Substitutions in a minibinder against UPF0250 protein COSY_0496

A phenylalanine on one of the target's strands presented its ring to the last helix of a 78-residue minibinder. The target was UPF0250 protein COSY_0496 from Vesicomyosocius okutanii subsp. Calyptogena okutanii. Every structure and every effect on binding was computed rather than measured.

Target sequence: MITVNSTSETLFNFPCDYSIKIFGKNCEKFQNTICTIVERHTHKLNPNKITKKHSSKGNYVSFSIRIIANSRIQLDSINQDLKNCNLVSYVL

Starting binder: SLYRRLILALYKELPKDKKVQKIVEKYREMSAESNELISNILDEVHEVVKNDKKKIKIFKRILRKLGMAKAFYYYFDQ

Modelled complex:
């Protein structure tokens, strides 16, 4: 997540297409939990914009979720709530 | 930026791996940076190094230096 004060690399032109990648443990509630968190701050997610991948032994998953982001505050709020989720190990 | 730091680390720490260096050149030439491109780099590098014990250690070190240590639970669940 890029803020105005911490980077010189990218300025967002909102609304924009934005991709969030979320890593965590493979458990049955993981997808519903992260989707609920993201939908709290954005539109209803399009299933065609969600990609799930499994680690080689299947103990971990990654999700890529594409959204239409409308503000930096929205993106920061999503990132904070995901990072506060105990099922989530890393957000990219 | 995390993108540039990742590219530089791969360039410097896996210099003799021709497949990794092709990945480095591919992504260095792109005009835009994004989290999706970072994710693609990680996935592509992992596919190249996943069966080489020495290179996996180097990849883990790179991820740790970049503040991405918790992402390696996914990549190194072997």
């Amino acid at each position: 997540m890029i803020t105005v004060n911490s980077t010189s690399e990218t300025l967002f032109n909102f609304p924009c297409d934005y991709s969030i990648k979320i890593f965590g443990k493979n458990c049955e509630k993981f997808q519903n939990t992260i989707c609920t968190i993201v939908e709290r701050h954005t539109h209803k997610l399009n299933p065609n914009k969600i990609t799930k991948k499994h680690s080689s032994k299947g103990n971990y998953v990654s999700f890529s979720i594409r959204i239409i982001a409308n503000s930096r505050i929205q993106l920061d709020s999503i990132n904070q709530d995901l990072k506060n989720c105990n099922l989530v190990s890393y957000v990219l | 930026s995390l993108y540039r730091r990742l590219i530089l680390a791969l360039y410097k720490e896996l210099p003799k791996d021709k497949k990794v260096q092709k990945i480095v050149e591919k992504y260095r030439e792109m005009s835009a940076e994004s989290n999706e491109l970072i994710s693609n780099i990680l996935d592509e590098v992992h596919e190249v190094v996943k069966n080489d014990k020495k290179k996996i250690k180097i990849f883990k070190r790179i991820l740790r230096k970049l503040g991405m240590a918790k992402a390696f639970y996914y990549y190194f669940d072997q």

Each variant was compared with its parent, the best design up to that point.

1. In p.Glu33Phe/p.Glu36Gln/p.Ser39Ala, the binder gave up a loop glutamate near target Glu9 and, on helix 3, a salt bridge to target Arg66 and a hydrogen bond to target Lys21. Under these substitutions, predicted affinity held steady, and the parent stayed. Phe33 lay against target Ser6 and Glu9, perhaps offsetting the lost polar bonds.

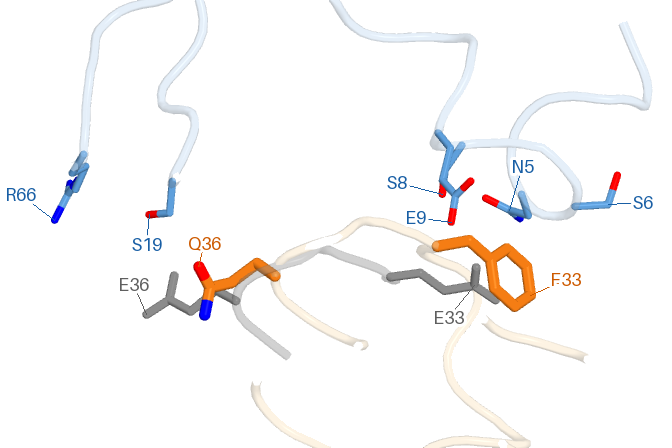
Substitutions p.Glu33Phe/p.Glu36Gln, with old side chains gray, new ones orange, and target residues, including Ser6, Glu9 and Arg66, blue. Throughout, dashed lines are the polar contacts of just the one model drawn; only those that persist from model to model count as bonds in the text.

2. Variant p.Glu33Phe/p.Asp43Ser/p.Ile58Lys changed the same glutamate, a helix 3 aspartate paired with target Lys21, and a helix 4 isoleucine without lasting target contact. The predicted effect on binding was strongly unfavorable. The binder could not be placed reliably, so contacts offered no explanation. Lys58 may have put a charge into the binder's core, but it was not tested alone.

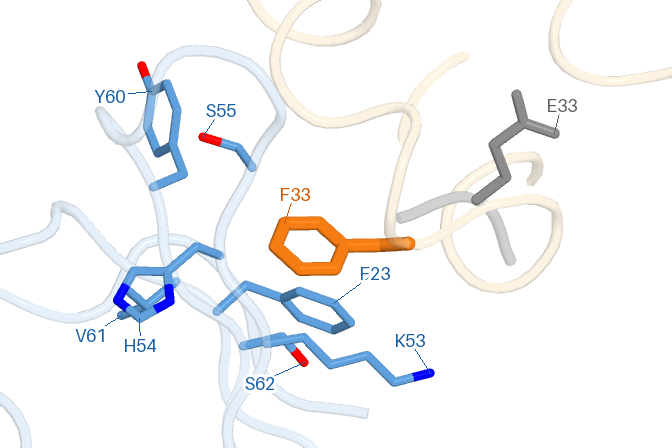
Substitution p.Glu33Phe, with the parent overlaid on the new pose and target Phe23, His54 and Tyr60 shown.

3. Substitution p.Ala71Leu enlarged a helix 5 residue resting on target Phe23 and Tyr90. Were the binder to take it on, the model indicated, binding would improve greatly, and this became the parent. Leu71 met the same rings and probably filled the hydrophobic space beside them better than a methyl group could. Binder Tyr74 gained a hydrogen bond to target Ser62, while binder Tyr75 left Phe23.

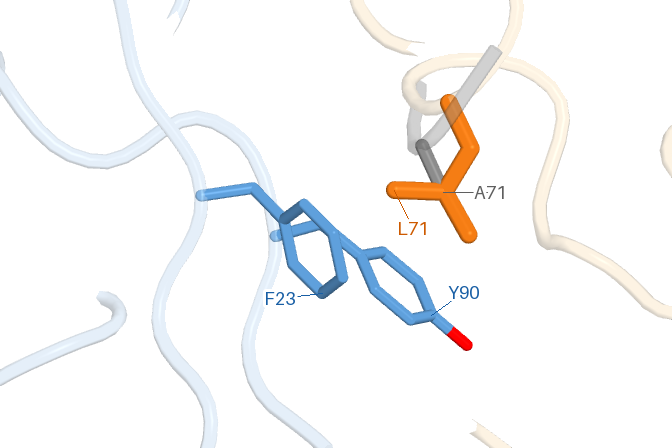
Substitution p.Ala71Leu beside target Phe23 and Tyr90.

4. On its own, p.Glu36Gln neutralized the residue that lay against target Ser19 and paired with Arg66. With it, the binder was expected to bind about as tightly, and it was not kept. Gln36 only grazed target Ser19 and Ser64, and binder Asp43 also lost its bridge to Lys21. Neither ion pair seemed to contribute much.

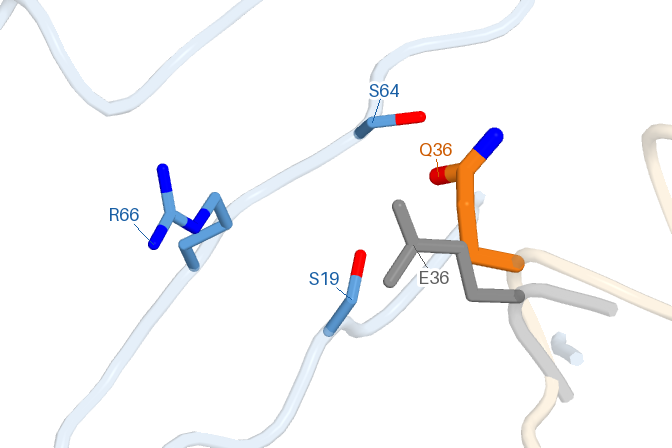
Substitution p.Glu36Gln with target Ser19, Ser64 and Arg66.

5. Substitution p.Lys70Gln replaced a helix 5 lysine leaning on target Tyr90. The bottom line was essentially unchanged predicted binding, so the lysine stayed. Gln70 merely brushed target Ser89 and Tyr90, suggesting that this position was peripheral despite adjoining Leu71.

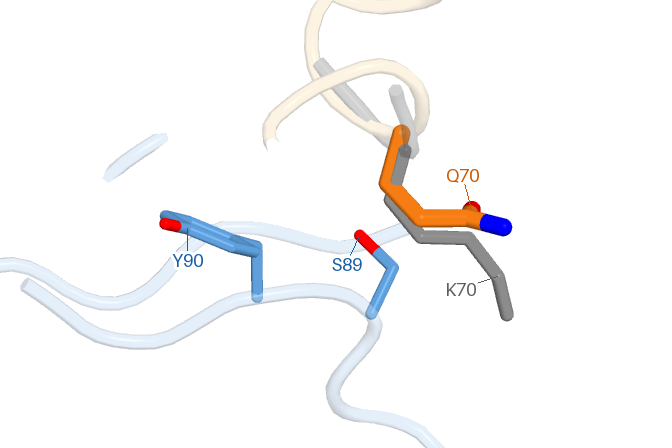
Substitution p.Lys70Gln with target Ser89 and Tyr90.

6. Variant p.Glu13Lys/p.Glu33His/p.Ser39Ala altered a helix 1 residue with no regular target partner, the loop glutamate now grazing target Thr10, and the serine bonded to target Lys21. Under this set, computed affinity stayed level, and none was retained. His33 hydrogen-bonded to the backbone of target Asn5 and helix 1 met target Val4, but the Lys21 and Arg66 salt bridges went. Small gains and losses may have cancelled.

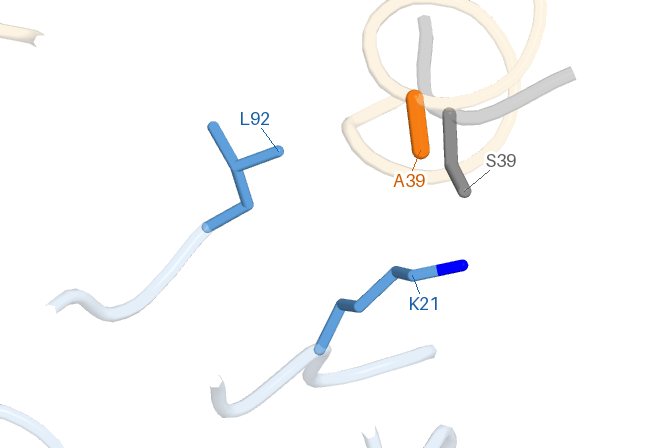
Substitution p.Ser39Ala with target Lys21 and Leu92.

7. Variant p.Glu36Gln/p.Ser39Ala/p.Tyr73Asp changed the partners of target Arg66 and Lys21 again, along with a helix 5 ring lying on target Tyr60. It had no appreciable predicted effect and was set aside. Ala39 still touched Lys21 and Asp73 still reached Tyr60, so binder position 73 apparently did not need a ring.

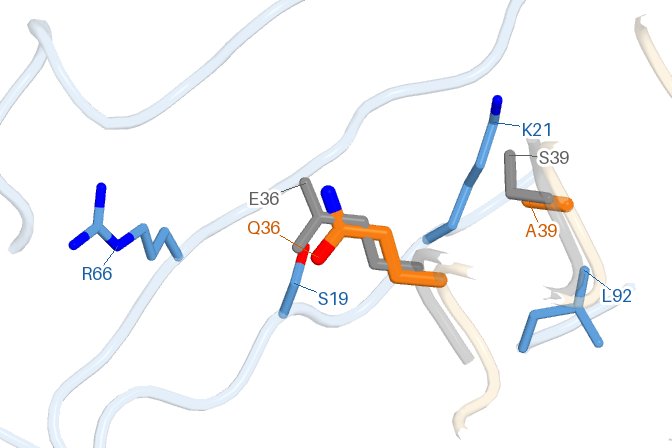
Substitutions p.Glu36Gln/p.Ser39Ala with target Ser19, Lys21, Arg66 and Leu92.

8. In p.Asn35Trp/p.Ser39Glu/p.Asp77Leu, the outgoing helix 3 residues had touched target Leu92 and Lys21, while Asp77, in the binder's tail, had hydrogen-bonded to target Ser55, Asn59 and the backbone from Lys57 to Asn59. Were the binder to adopt these, the predicted result would be a large loss of binding. The pose shifted, and although Trp35 found packing and Glu39 paired with Lys21, Leu77 scarcely reached Lys57. Leucine cannot replace a carboxylate's hydrogen bonds, a plausible cause that no variant isolated.

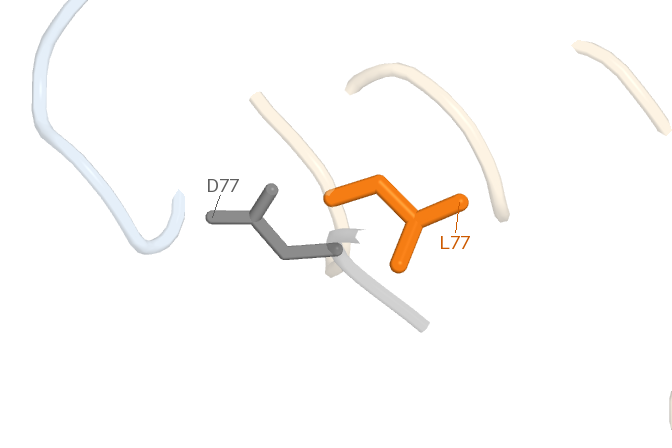
Substitution p.Asp77Leu, with the parent overlaid on the new pose.

9. Variant p.Ser1Glu/p.Leu2Met/p.Glu36Gln changed the binder's first two residues, which lightly touched target Glu9 and Tyr90 respectively, and the partner of target Arg66. With these, the binder was expected to bind less tightly. Glu1 held no contact, Met2 still skimmed Tyr90, and Gln36 moved to target Tyr18. Since p.Glu36Gln alone had been neutral, suspicion fell on the N-terminal pair or the combination, possibly through repulsion between Glu1 and target Glu9.

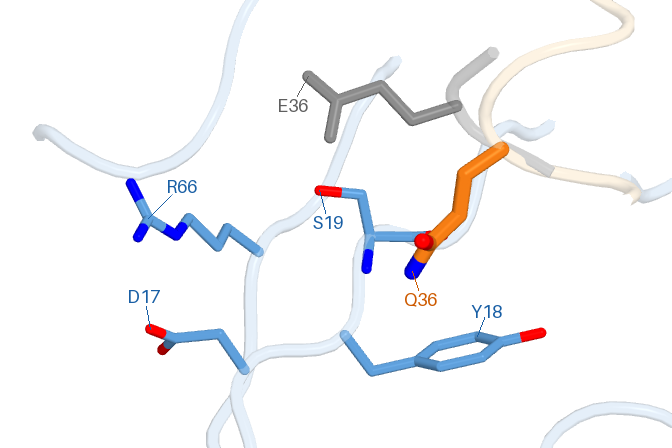
Substitution p.Glu36Gln with target Asp17, Tyr18, Ser19 and Arg66.

10. Substitution p.Val48Ile added a carbon to a helix 3 residue without persistent target contact. On balance, modelled binding was unaffected, and valine remained. Ile48 likewise stayed off the target, and new helix 1 contacts with target Val4 and Ser6 brought no evident benefit.

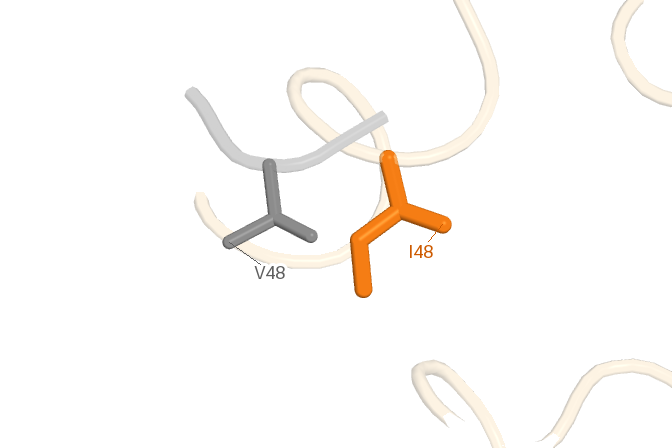
Substitution p.Val48Ile, with no target residue near enough to draw.

11. Variant p.Arg28Ala/p.Ala32Gly/p.Glu33Phe reworked helix 2 and the following loop, where of the three only Glu33 had even grazed the target, at Thr10. Under these substitutions, predicted affinity went up, giving a new parent. In a shifted pose, Ala28 touched target Ile2 and paired backbones with Asn5, Gly32 made backbone bonds to target Ser8 and Thr10, and Phe33 settled against target Thr10, Phe12 and Tyr18. Phe33 had brought no gain in earlier combinations, so the smaller neighbors may have helped by letting the target's N-terminal segment approach.

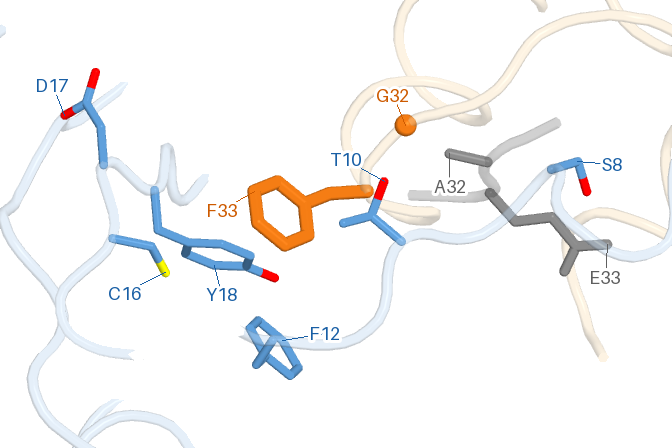
Substitutions p.Ala32Gly/p.Glu33Phe with target Ser8, Thr10, Phe12 and Tyr18, the parent overlaid on the new pose.

12. In p.Glu29Lys/p.Ser34Glu/p.Tyr73Asn, the old residues on helices 2, 3 and 5 had respectively brushed target Asn5 and rested on target Glu9 and Tyr60. The prediction was slightly favorable, and all three were carried forward. Lys29 and Asn73 kept the same partners, while Glu34 put a like charge near Glu9. The contacts did not explain the small gain.

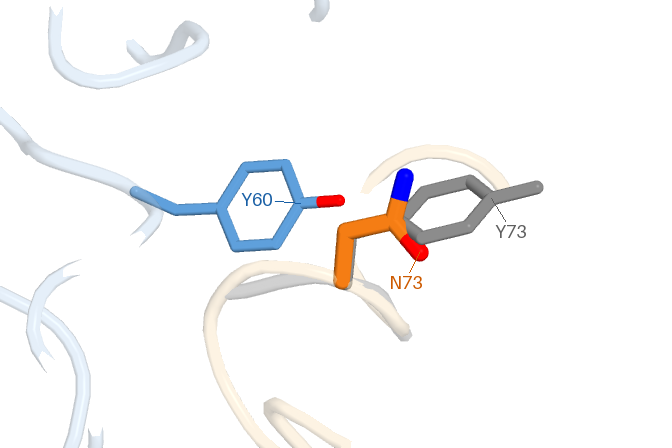
Substitution p.Tyr73Asn beside target Tyr60.

13. Substitution p.Asn35Ile replaced a helix 3 amide that by now hydrogen-bonded to target Tyr18 and the backbones of Ser19 and Leu92. Were the binder to carry it, a loss of binding would be expected. Ile35 still lay against Tyr18 and Leu92 but made none of those bonds, suggesting that packing alone was insufficient here.

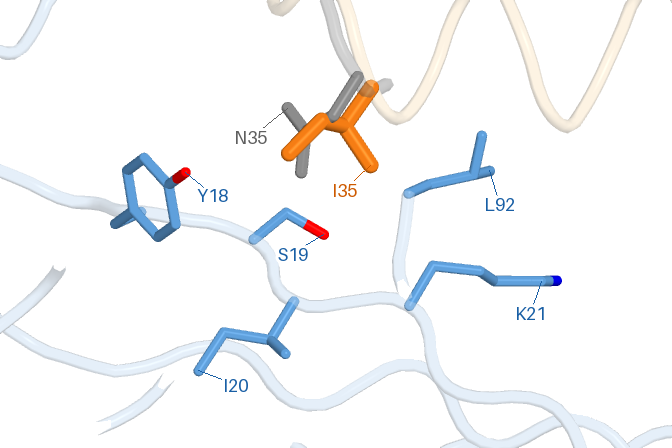
Substitution p.Asn35Ile with target Tyr18, Ser19 and Leu92.

14. Variant p.Tyr11Glu/p.Ala28Glu/p.Asn73Tyr replaced a helix 1 ring on target Met1 and Ile2, the alanine beside target Ile2 and Asn5, and the asparagine on target Tyr60. With these, the binder was expected to bind about as tightly, so the parent stood. Both glutamates lost touch with the target, Tyr73 kept Tyr60, and binder Phe33 and Leu37 picked up target Cys16 and Thr7. Contacts at the target's very N-terminus thus seemed replaceable.

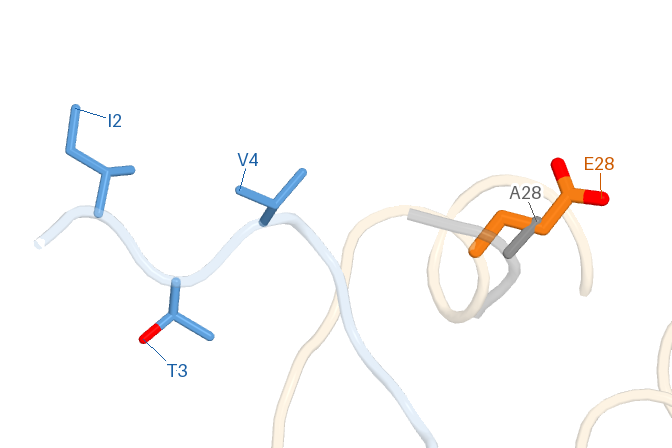
Substitution p.Ala28Glu with target Ile2, Thr3 and Val4.

The best design was variant 12, carrying p.Arg28Ala/p.Glu29Lys/p.Ala32Gly/p.Glu33Phe/p.Ser34Glu/p.Ala71Leu/p.Tyr73Asn. It was predicted to bind far better than the start, through a confidently modelled interface.

Final binder: SLYRRLILALYKELPKDKKVQKIVEKYAKMSGFENELISNILDEVHEVVKNDKKKIKIFKRILRKLGMAKLFNYYFDQ

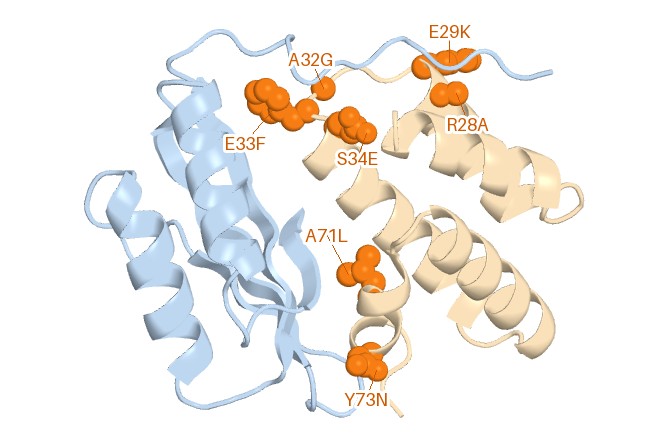
The final complex, with the target pale blue, the binder pale orange, and side chains that differ from the start as orange spheres.

For this target, the predictions most clearly favored a larger hydrophobic side chain, leucine, at binder position 71 against target Phe23 and Tyr90, and a hydrogen-bonding asparagine at 35 beside target Tyr18, Ser19 and Leu92. On the weaker evidence of combined substitutions, they favored aspartate at 77 for the target's Ser55 to Asn59 loop, and phenylalanine at 33 together with small residues at 28 and 32. Binder Tyr74 lay broadly across target Phe23, His54 and Tyr60 to Ser62 but was never varied, while binder positions 36, 39, 70 and 73 tolerated some change. The predictions argued against trading the polar side chains at 35 and 77 for hydrophobic ones and, more tentatively, against introducing charge at binder positions 1 and 58.